A phenylalanine in a loop, next to a leucine and near a tyrosine, marks the site where a nanobody meets its target, a bacterial helix-turn-helix domain-containing protein. All structures and outcomes described here come from a computational model, and none has been measured in an experiment.

Target sequence: MESQTAYKLLFTDYPDVVNVEQMCEMLGGICDKTAYRLLKSGKIKSFIVGRRYRIPKLNILEYLDLIEKSTA

Starting nanobody: EVQVVESGGGLVQPGGSLRLSCAASGFGPGDVIIVMGWYRQAPGNQHERVAIITALGDTVYPDSVKGRFTISRDNAKNTGYLQMNSLKSEDTAVYYCATLSISGDAHLTRYWGQGTQVTVSS

Computed backbone of the complex, before any changes:
């Protein structure tokens, strides 16, 4: 409960779905190669539209252990 | 070798203030500290997250400390701070700094300090 509410305050200048460049910024300025490693390995869940990665912001927060992981 | 060291703990009267420092060192040139956080544990209780700050400066606090505690960081020095004001007896705990960092190999690692005691007692 508290963790979910707290995460609404993180990265508020970023949309719900971000591109790779935005993900790099959110992760503190990591390089593109590191970002693509995270995406290709599936460590950060994403999807591809028009040959570009689309990354839900919540999946970045889950990877950072800033919110509870989603359970079905 | 990565090290995280807290300082600034001590004994203080109710209503007083303390400033904790968290010095992080030993990171490689491609490493990024994404999140710095402060956690506390009182005897017999579970860990409580009391503040986090991202590399972009976003902060989150639980209601128990909101308005009284302020986290900050100096990214150039890999140092974080927790300003604690209006301290109460229920704030008595060991305070831990933790960093969440990512390497150039995309390996995410959390590093913890050893803790610093904060005691609020009249």
């Amino acid at each position: 409960m508290e963790s979910q509410t707290a995460y609404k305050l993180l990265f508020t200048d970023y949309p719900d779905v971000v591109n790779v460049e935005q993900m790099c910024e959110m992760l503190g300025g990591i390089c593109d190669k590191t970002a693509y490693r995270l995406l290709k390995s599936g460590k950060i869940k994403s999807f591809i539209v028009g040959r570009r990665y689309r990354i839900p912001k919540l999946n970045i927060l889950e990877y950072l252990d800033l919110i509870e992981k989603s359970t079905a | 070798e990565v090290q995280v060291v807290e300082s600034g703990g001590g004994l203080v009267q109710p209503g007083g203030s303390l400033r904790l420092s968290c010095a992080a060192s030993g990171f490689g040139p491609g490493d990024v500290i994404i999140v710095m956080g402060w956690y506390r544990q009182a005897p017999g209780n579970q860990h409580e997250r009391v503040a986090i700050i991202t590399a972009l400066g976003d902060t989150v606090y639980p209601d128990s400390v909101k308005g009284r505690f302020t986290i900050s960081r100096d990214n150039a020095k890999n140092t974080g701070y927790l300003q604690m004001n209006s301290l109460k007896s229920e704030d008595t705990a060991v305070y831990y700094c933790a960093t969440l960092s990512i390497s150039g190999d995309a390996h995410l690692t959390r590093y913890w300090g050893q803790g610093t005691q904060v005691t609020v007692s009249s």

Residues are numbered sequentially along each chain, not by an antibody scheme. The binder's CDR2 covers that phenylalanine, target Phe11, while CDR1 lies against target Leu27, Ile30 and Leu64, and CDR3 extends from target Thr34 and Arg37 to Tyr63 and Asp65. Each trial makes one or more swaps in the reference, the best binder so far, which at first is the starting nanobody.

Trial 1, Ile102Trp in CDR3, ranks worse than the reference. The isoleucine rests against Thr34 and Leu38 on a target helix, whereas with tryptophan the model cannot place the binder reliably. The indole is probably too bulky for this spot.

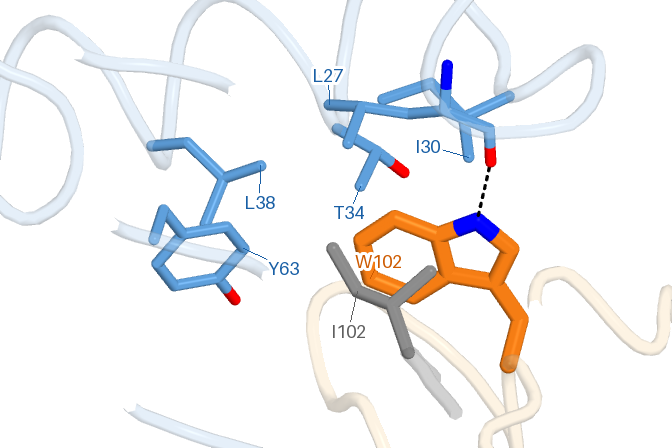
Ile102Trp near target Thr34, Leu38 and Tyr63, with the old side chain in gray, the new one in orange and target residues in blue. Dashes in these pictures mark polar contacts in a single prediction; the discussion ignores those that don't recur across predictions.

Trial 2 combines Asp105Arg and Arg110Lys in CDR3, and the predicted effect is neutral, so the reference stays. Position 105 trades a salt bridge with target Arg37 for a like charge beside it, and Lys110 does not keep the bridge to target Asp65. These charge pairs appear to contribute little.

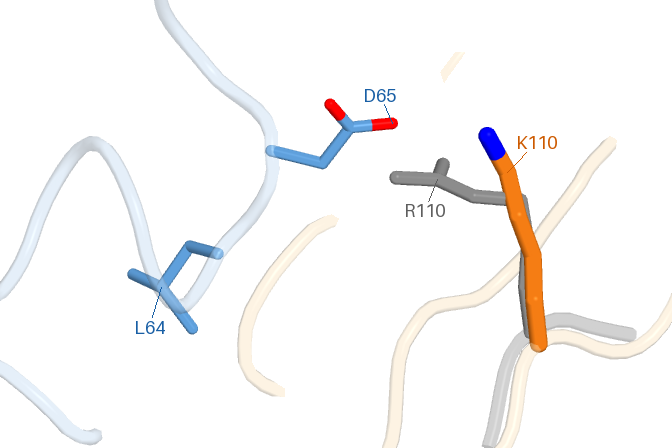
Arg110Lys beside target Leu64 and Asp65.

With Val32Met in CDR1, trial 3 is less likely to bind, by the model. Valine sits against Gly28 and Ile30 in a target loop, and the methionine variant has no dependable binding geometry. A close approach to the loop backbone may leave little room for a longer chain.

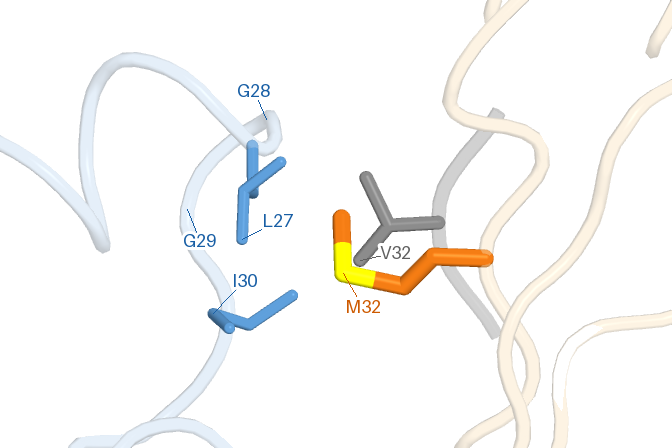
Val32Met beside target Leu27, Gly28, Gly29 and Ile30.

Trial 4 pairs Ile34Asp in CDR1 with Leu108Phe in CDR3 and ranks far worse. In the reference, Ile34 contacts target Leu27 and Leu64, and Leu108 contacts target Tyr63; the variant's placement is uncertain. Burying a carboxylate between leucines is a plausible cost, although the swaps cannot be judged separately.

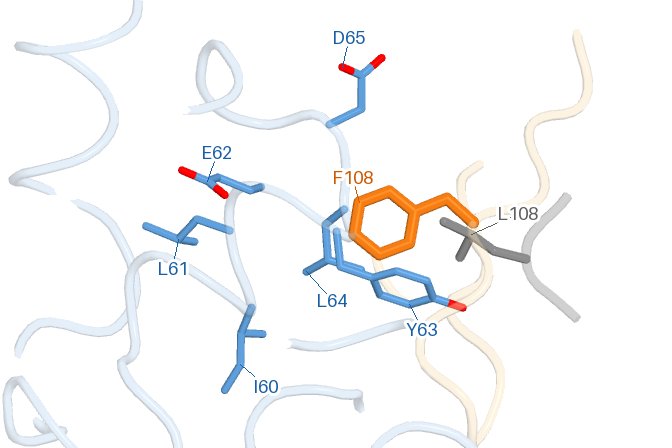
Leu108Phe near target Tyr63 and Leu64, with the variant laid onto the earlier design's pose.

In trial 5, Leu56Tyr in CDR2 and Ile102Arg in CDR3 have a strongly negative predicted effect. The original side chains touch target Phe11 and Tyr14, and target Thr34 and Leu38, respectively, but the variant yields no trustworthy complex. Added bulk at either position, or the new charge, could be responsible.

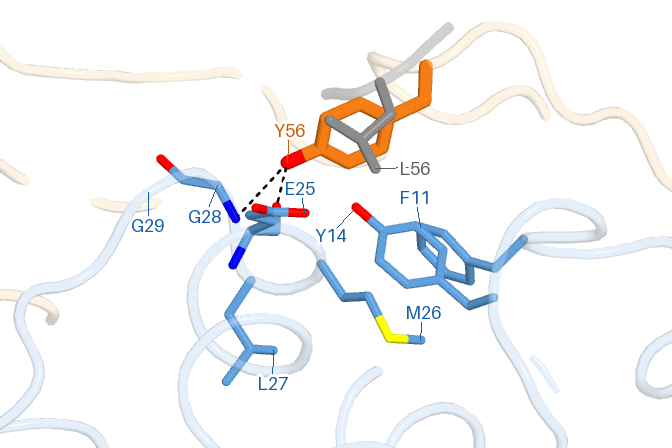
Leu56Tyr near target Phe11, Tyr14, Glu25 and Met26.

Trial 6, Ile52Leu in CDR2, ranks about the same and is not carried forward. The side chain shifts from target Leu10 to target Leu66, apparently an even exchange of one hydrophobic contact for another.

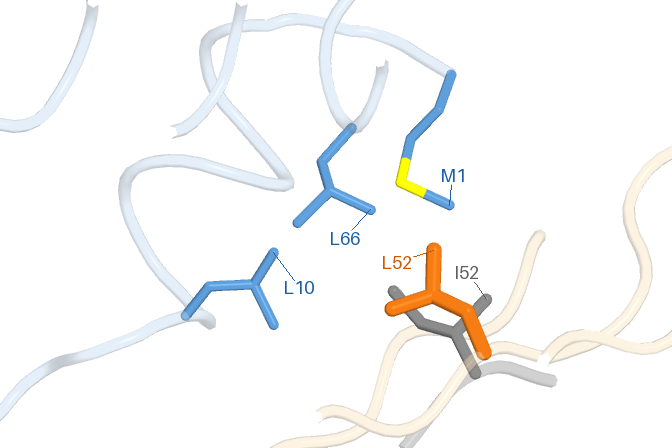
Ile52Leu with target Met1, Leu10 and Leu66.

Leu56Phe alone, in trial 7, makes the nanobody far less likely to bind, by the model. Leucine lies against target Phe11 and Tyr14, and with phenylalanine no convincing arrangement emerges. Aromatic neighbours might seem to invite another ring, but the space probably cannot accept one.

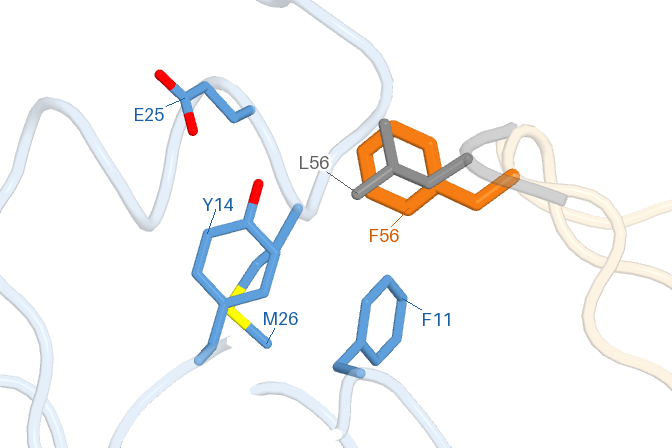
Leu56Phe among target Phe11, Tyr14, Glu25 and Met26.

Trial 8, Leu56Val, ranks better and becomes the reference. Valine keeps the contact with target Phe11 and, in this structure, no longer reaches Tyr14. The contacts alone do not explain the gain, though a compact side chain may let CDR2 settle more easily.

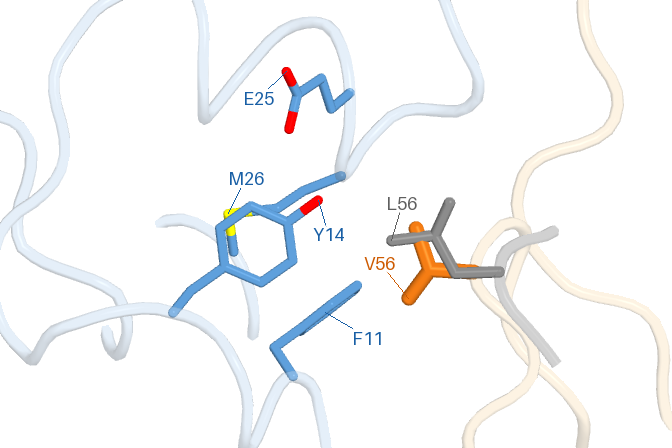
Leu56Val among target Phe11, Tyr14, Glu25 and Met26.

The predicted effect of Val60Leu in CDR2, trial 9, is positive, and the swap is kept. In the reference, valine touches target Met1, Leu9 and Leu10; leucine gives up Met1 but reaches Thr5 and Ala6 on the target's first helix. Better coverage of that helix seems to outweigh the loss of a contact between binder Ile102 and target Tyr63.

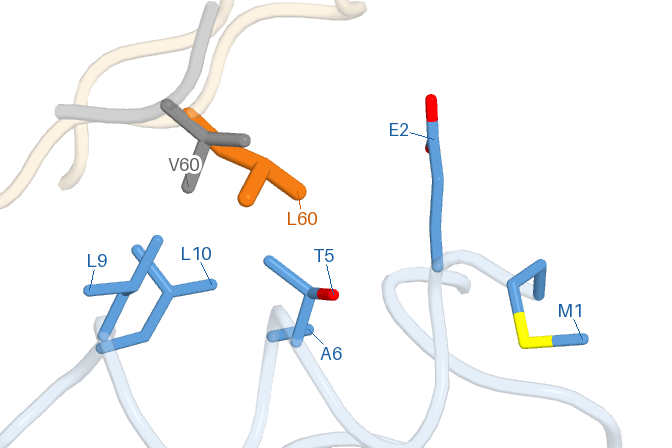
Val60Leu alongside target Met1, Thr5, Ala6, Leu9 and Leu10.

Trial 10 introduces Thr54Ile and Val56Phe in CDR2 and ranks far worse. Both positions still touch target Phe11, and the new ring adds Tyr14. Elsewhere, binder Ile102 regains target Tyr63 while binder Ile52 loses target Leu10. These contacts do not account for so large a drop; trial 7 points to the phenylalanine, without clearing the isoleucine.

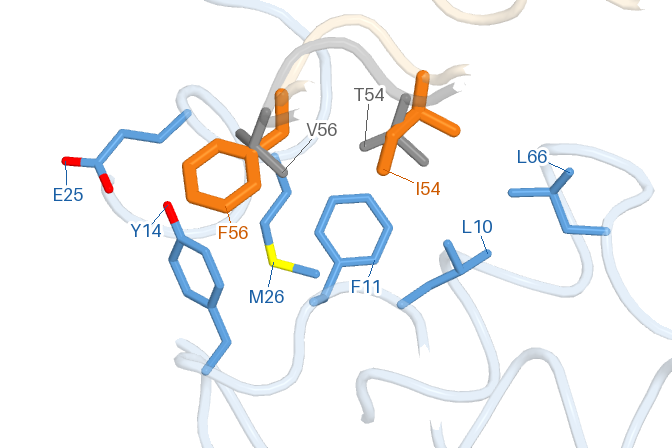
Thr54Ile and Val56Phe near target Leu10, Phe11 and Tyr14.

Ile34Pro in CDR1 and Thr54Val in CDR2 make trial 11 more likely to bind, by the model, and both enter the reference. Proline retains the contacts with target Leu27 and Leu64. Valine puts a methyl in place of the threonine hydroxyl and touches target Leu10 as well as Phe11, a plausible match for this nonpolar patch. Binder Val35 also gains target Leu64, binder Ile102 moves from target Leu38 to Leu27 and Tyr63, and binder Ile52 draws away from target Leu10 and Leu66. Neither swap can be credited alone.

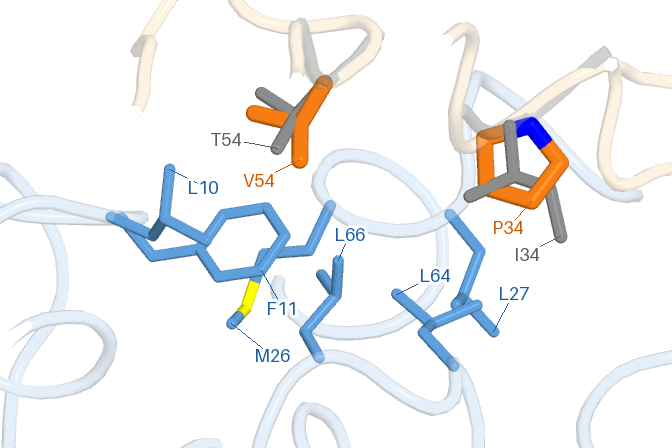
Ile34Pro and Thr54Val with target Leu10, Phe11, Leu27 and Leu64.

Trial 12, Val32Leu in CDR1, has a negative predicted effect. Leucine keeps target Ile30 but slides from Gly28 to Gly29, while binder Ile52 picks up target Leu66 and binder Ile102 picks up target Ile30. As with methionine, the longer side chain seems to fit this loop less well than valine.

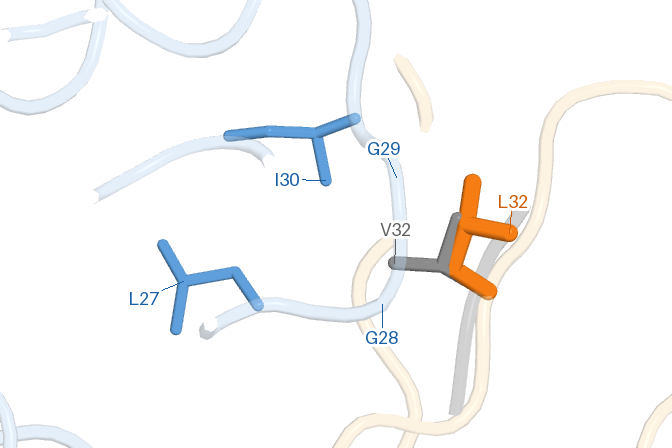
Val32Leu beside target Gly28, Gly29 and Ile30.

Trial 13, with Asp58Glu in CDR2 and Arg110Tyr in CDR3, ranks worse. Glutamate preserves the aspartate's contact with target Leu10 and its hydrogen bonds to the backbone of Phe11 and Thr12, adding packing against Phe11 and a further bond to Thr12. Tyrosine replaces the salt bridge to target Asp65 with a hydrogen bond and packing. The contacts offer no clear cause, though ordering the more flexible glutamate may carry a cost.

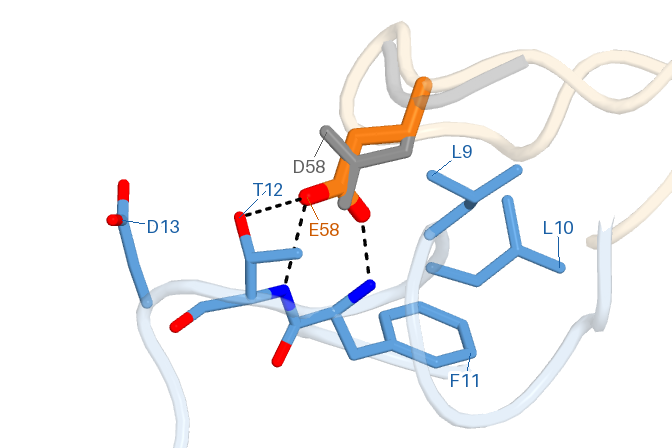
Asp58Glu next to target Leu10, Phe11 and Thr12.

For Asp58Pro in CDR2 with Ser103Leu in CDR3, trial 14, the predicted effect is strongly negative. Proline still touches target Leu10 but loses the hydrogen bonds to the Phe11 and Thr12 backbone. Binder Ser103 only grazes target Thr34, its replacement finds no consistent partner, and binder Ile102 gains target Ile30. The missing hydrogen bonds are the likeliest cause, though neither swap is tested alone.

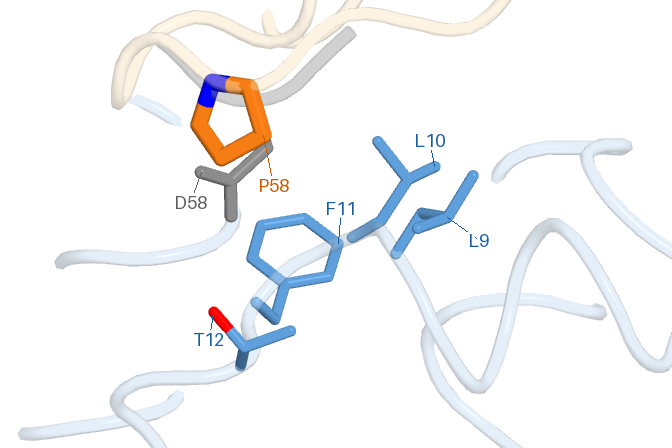
Asp58Pro next to target Leu9, Leu10, Phe11 and Thr12.

Trial 15 carries Pro34Asp in CDR1 and Ile52Met in CDR2 and is far less likely to bind, by the model. Aspartate keeps target Leu64 but loses Leu27, while methionine firms up a marginal contact with target Leu66. Together with trial 4, this suggests that a charge at position 34 suits these leucines poorly.

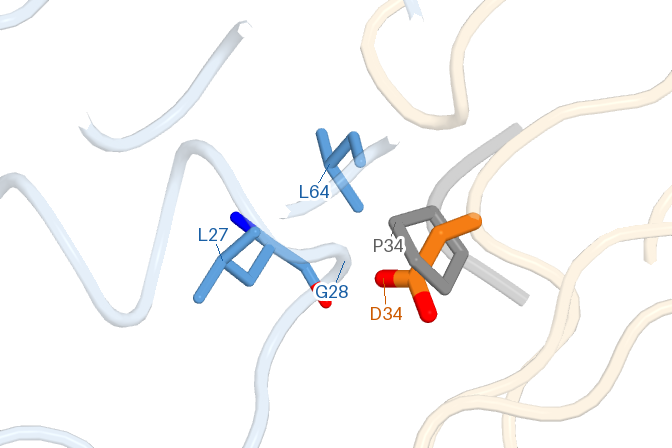
Pro34Asp near target Leu27, Gly28 and Leu64.

In trial 16, Leu60His in CDR2 with Arg110Lys in CDR3 ranks worse. Leucine spans target Met1, Thr5, Ala6, Leu9 and Leu10 in the reference, whereas the more polar histidine holds only Ala6. Lysine merely brushes target Asp65. Because Arg110Lys is also part of the neutral trial 2, the lost packing at position 60 is the more probable cause.

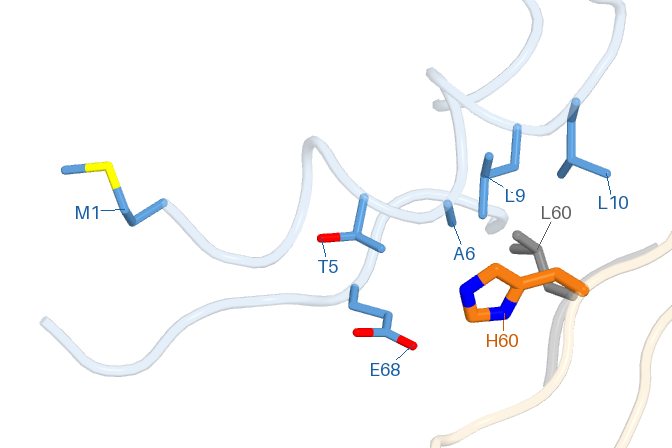
Leu60His alongside target Met1, Thr5, Ala6, Leu9 and Leu10.

The best design overall is that of trial 11, carrying Ile34Pro, Thr54Val, Leu56Val and Val60Leu. It ranks far better than the start, and its interface is predicted with confidence.

Final nanobody: EVQVVESGGGLVQPGGSLRLSCAASGFGPGDVIPVMGWYRQAPGNQHERVAIIVAVGDTLYPDSVKGRFTISRDNAKNTGYLQMNSLKSEDTAVYYCATLSISGDAHLTRYWGQGTQVTVSS

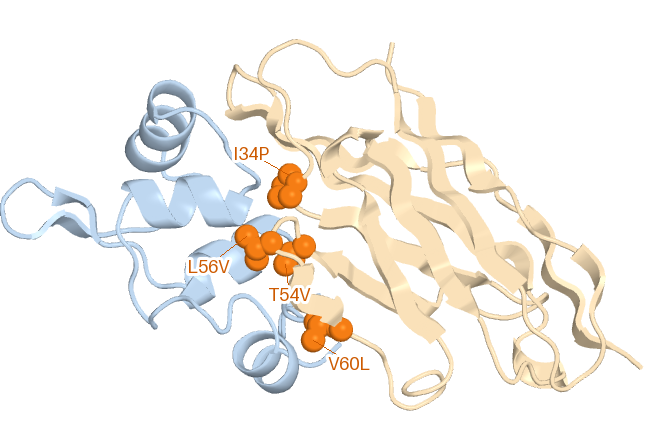
The whole final complex, with the target in pale blue, the binder in pale orange and the side chains that differ from the start as orange spheres.

Against this target, the predictions favor a largely nonpolar interface with closely sized side chains. In CDR2, that means valines at 54 and 56 against target Leu10, Phe11 and Tyr14, a leucine at 60 along the target's first helix, and an aspartate at 58 to bond with the backbone of target Phe11 and Thr12. In CDR1, they favor valine at 32 against target Gly28 and Ile30, and an uncharged residue such as proline at 34 against target Leu27 and Leu64. In CDR3, isoleucine is preferred at 102, where it meets target Leu27 and Tyr63, while the salt bridges from 105 and 110 appear less important. The changes to avoid, some inferred only from paired swaps, are aromatic rings at 56, longer chains at 32, bulky residues at 102, a negative charge at 34, a polar ring at 60 and loss of the hydrogen bonds at 58.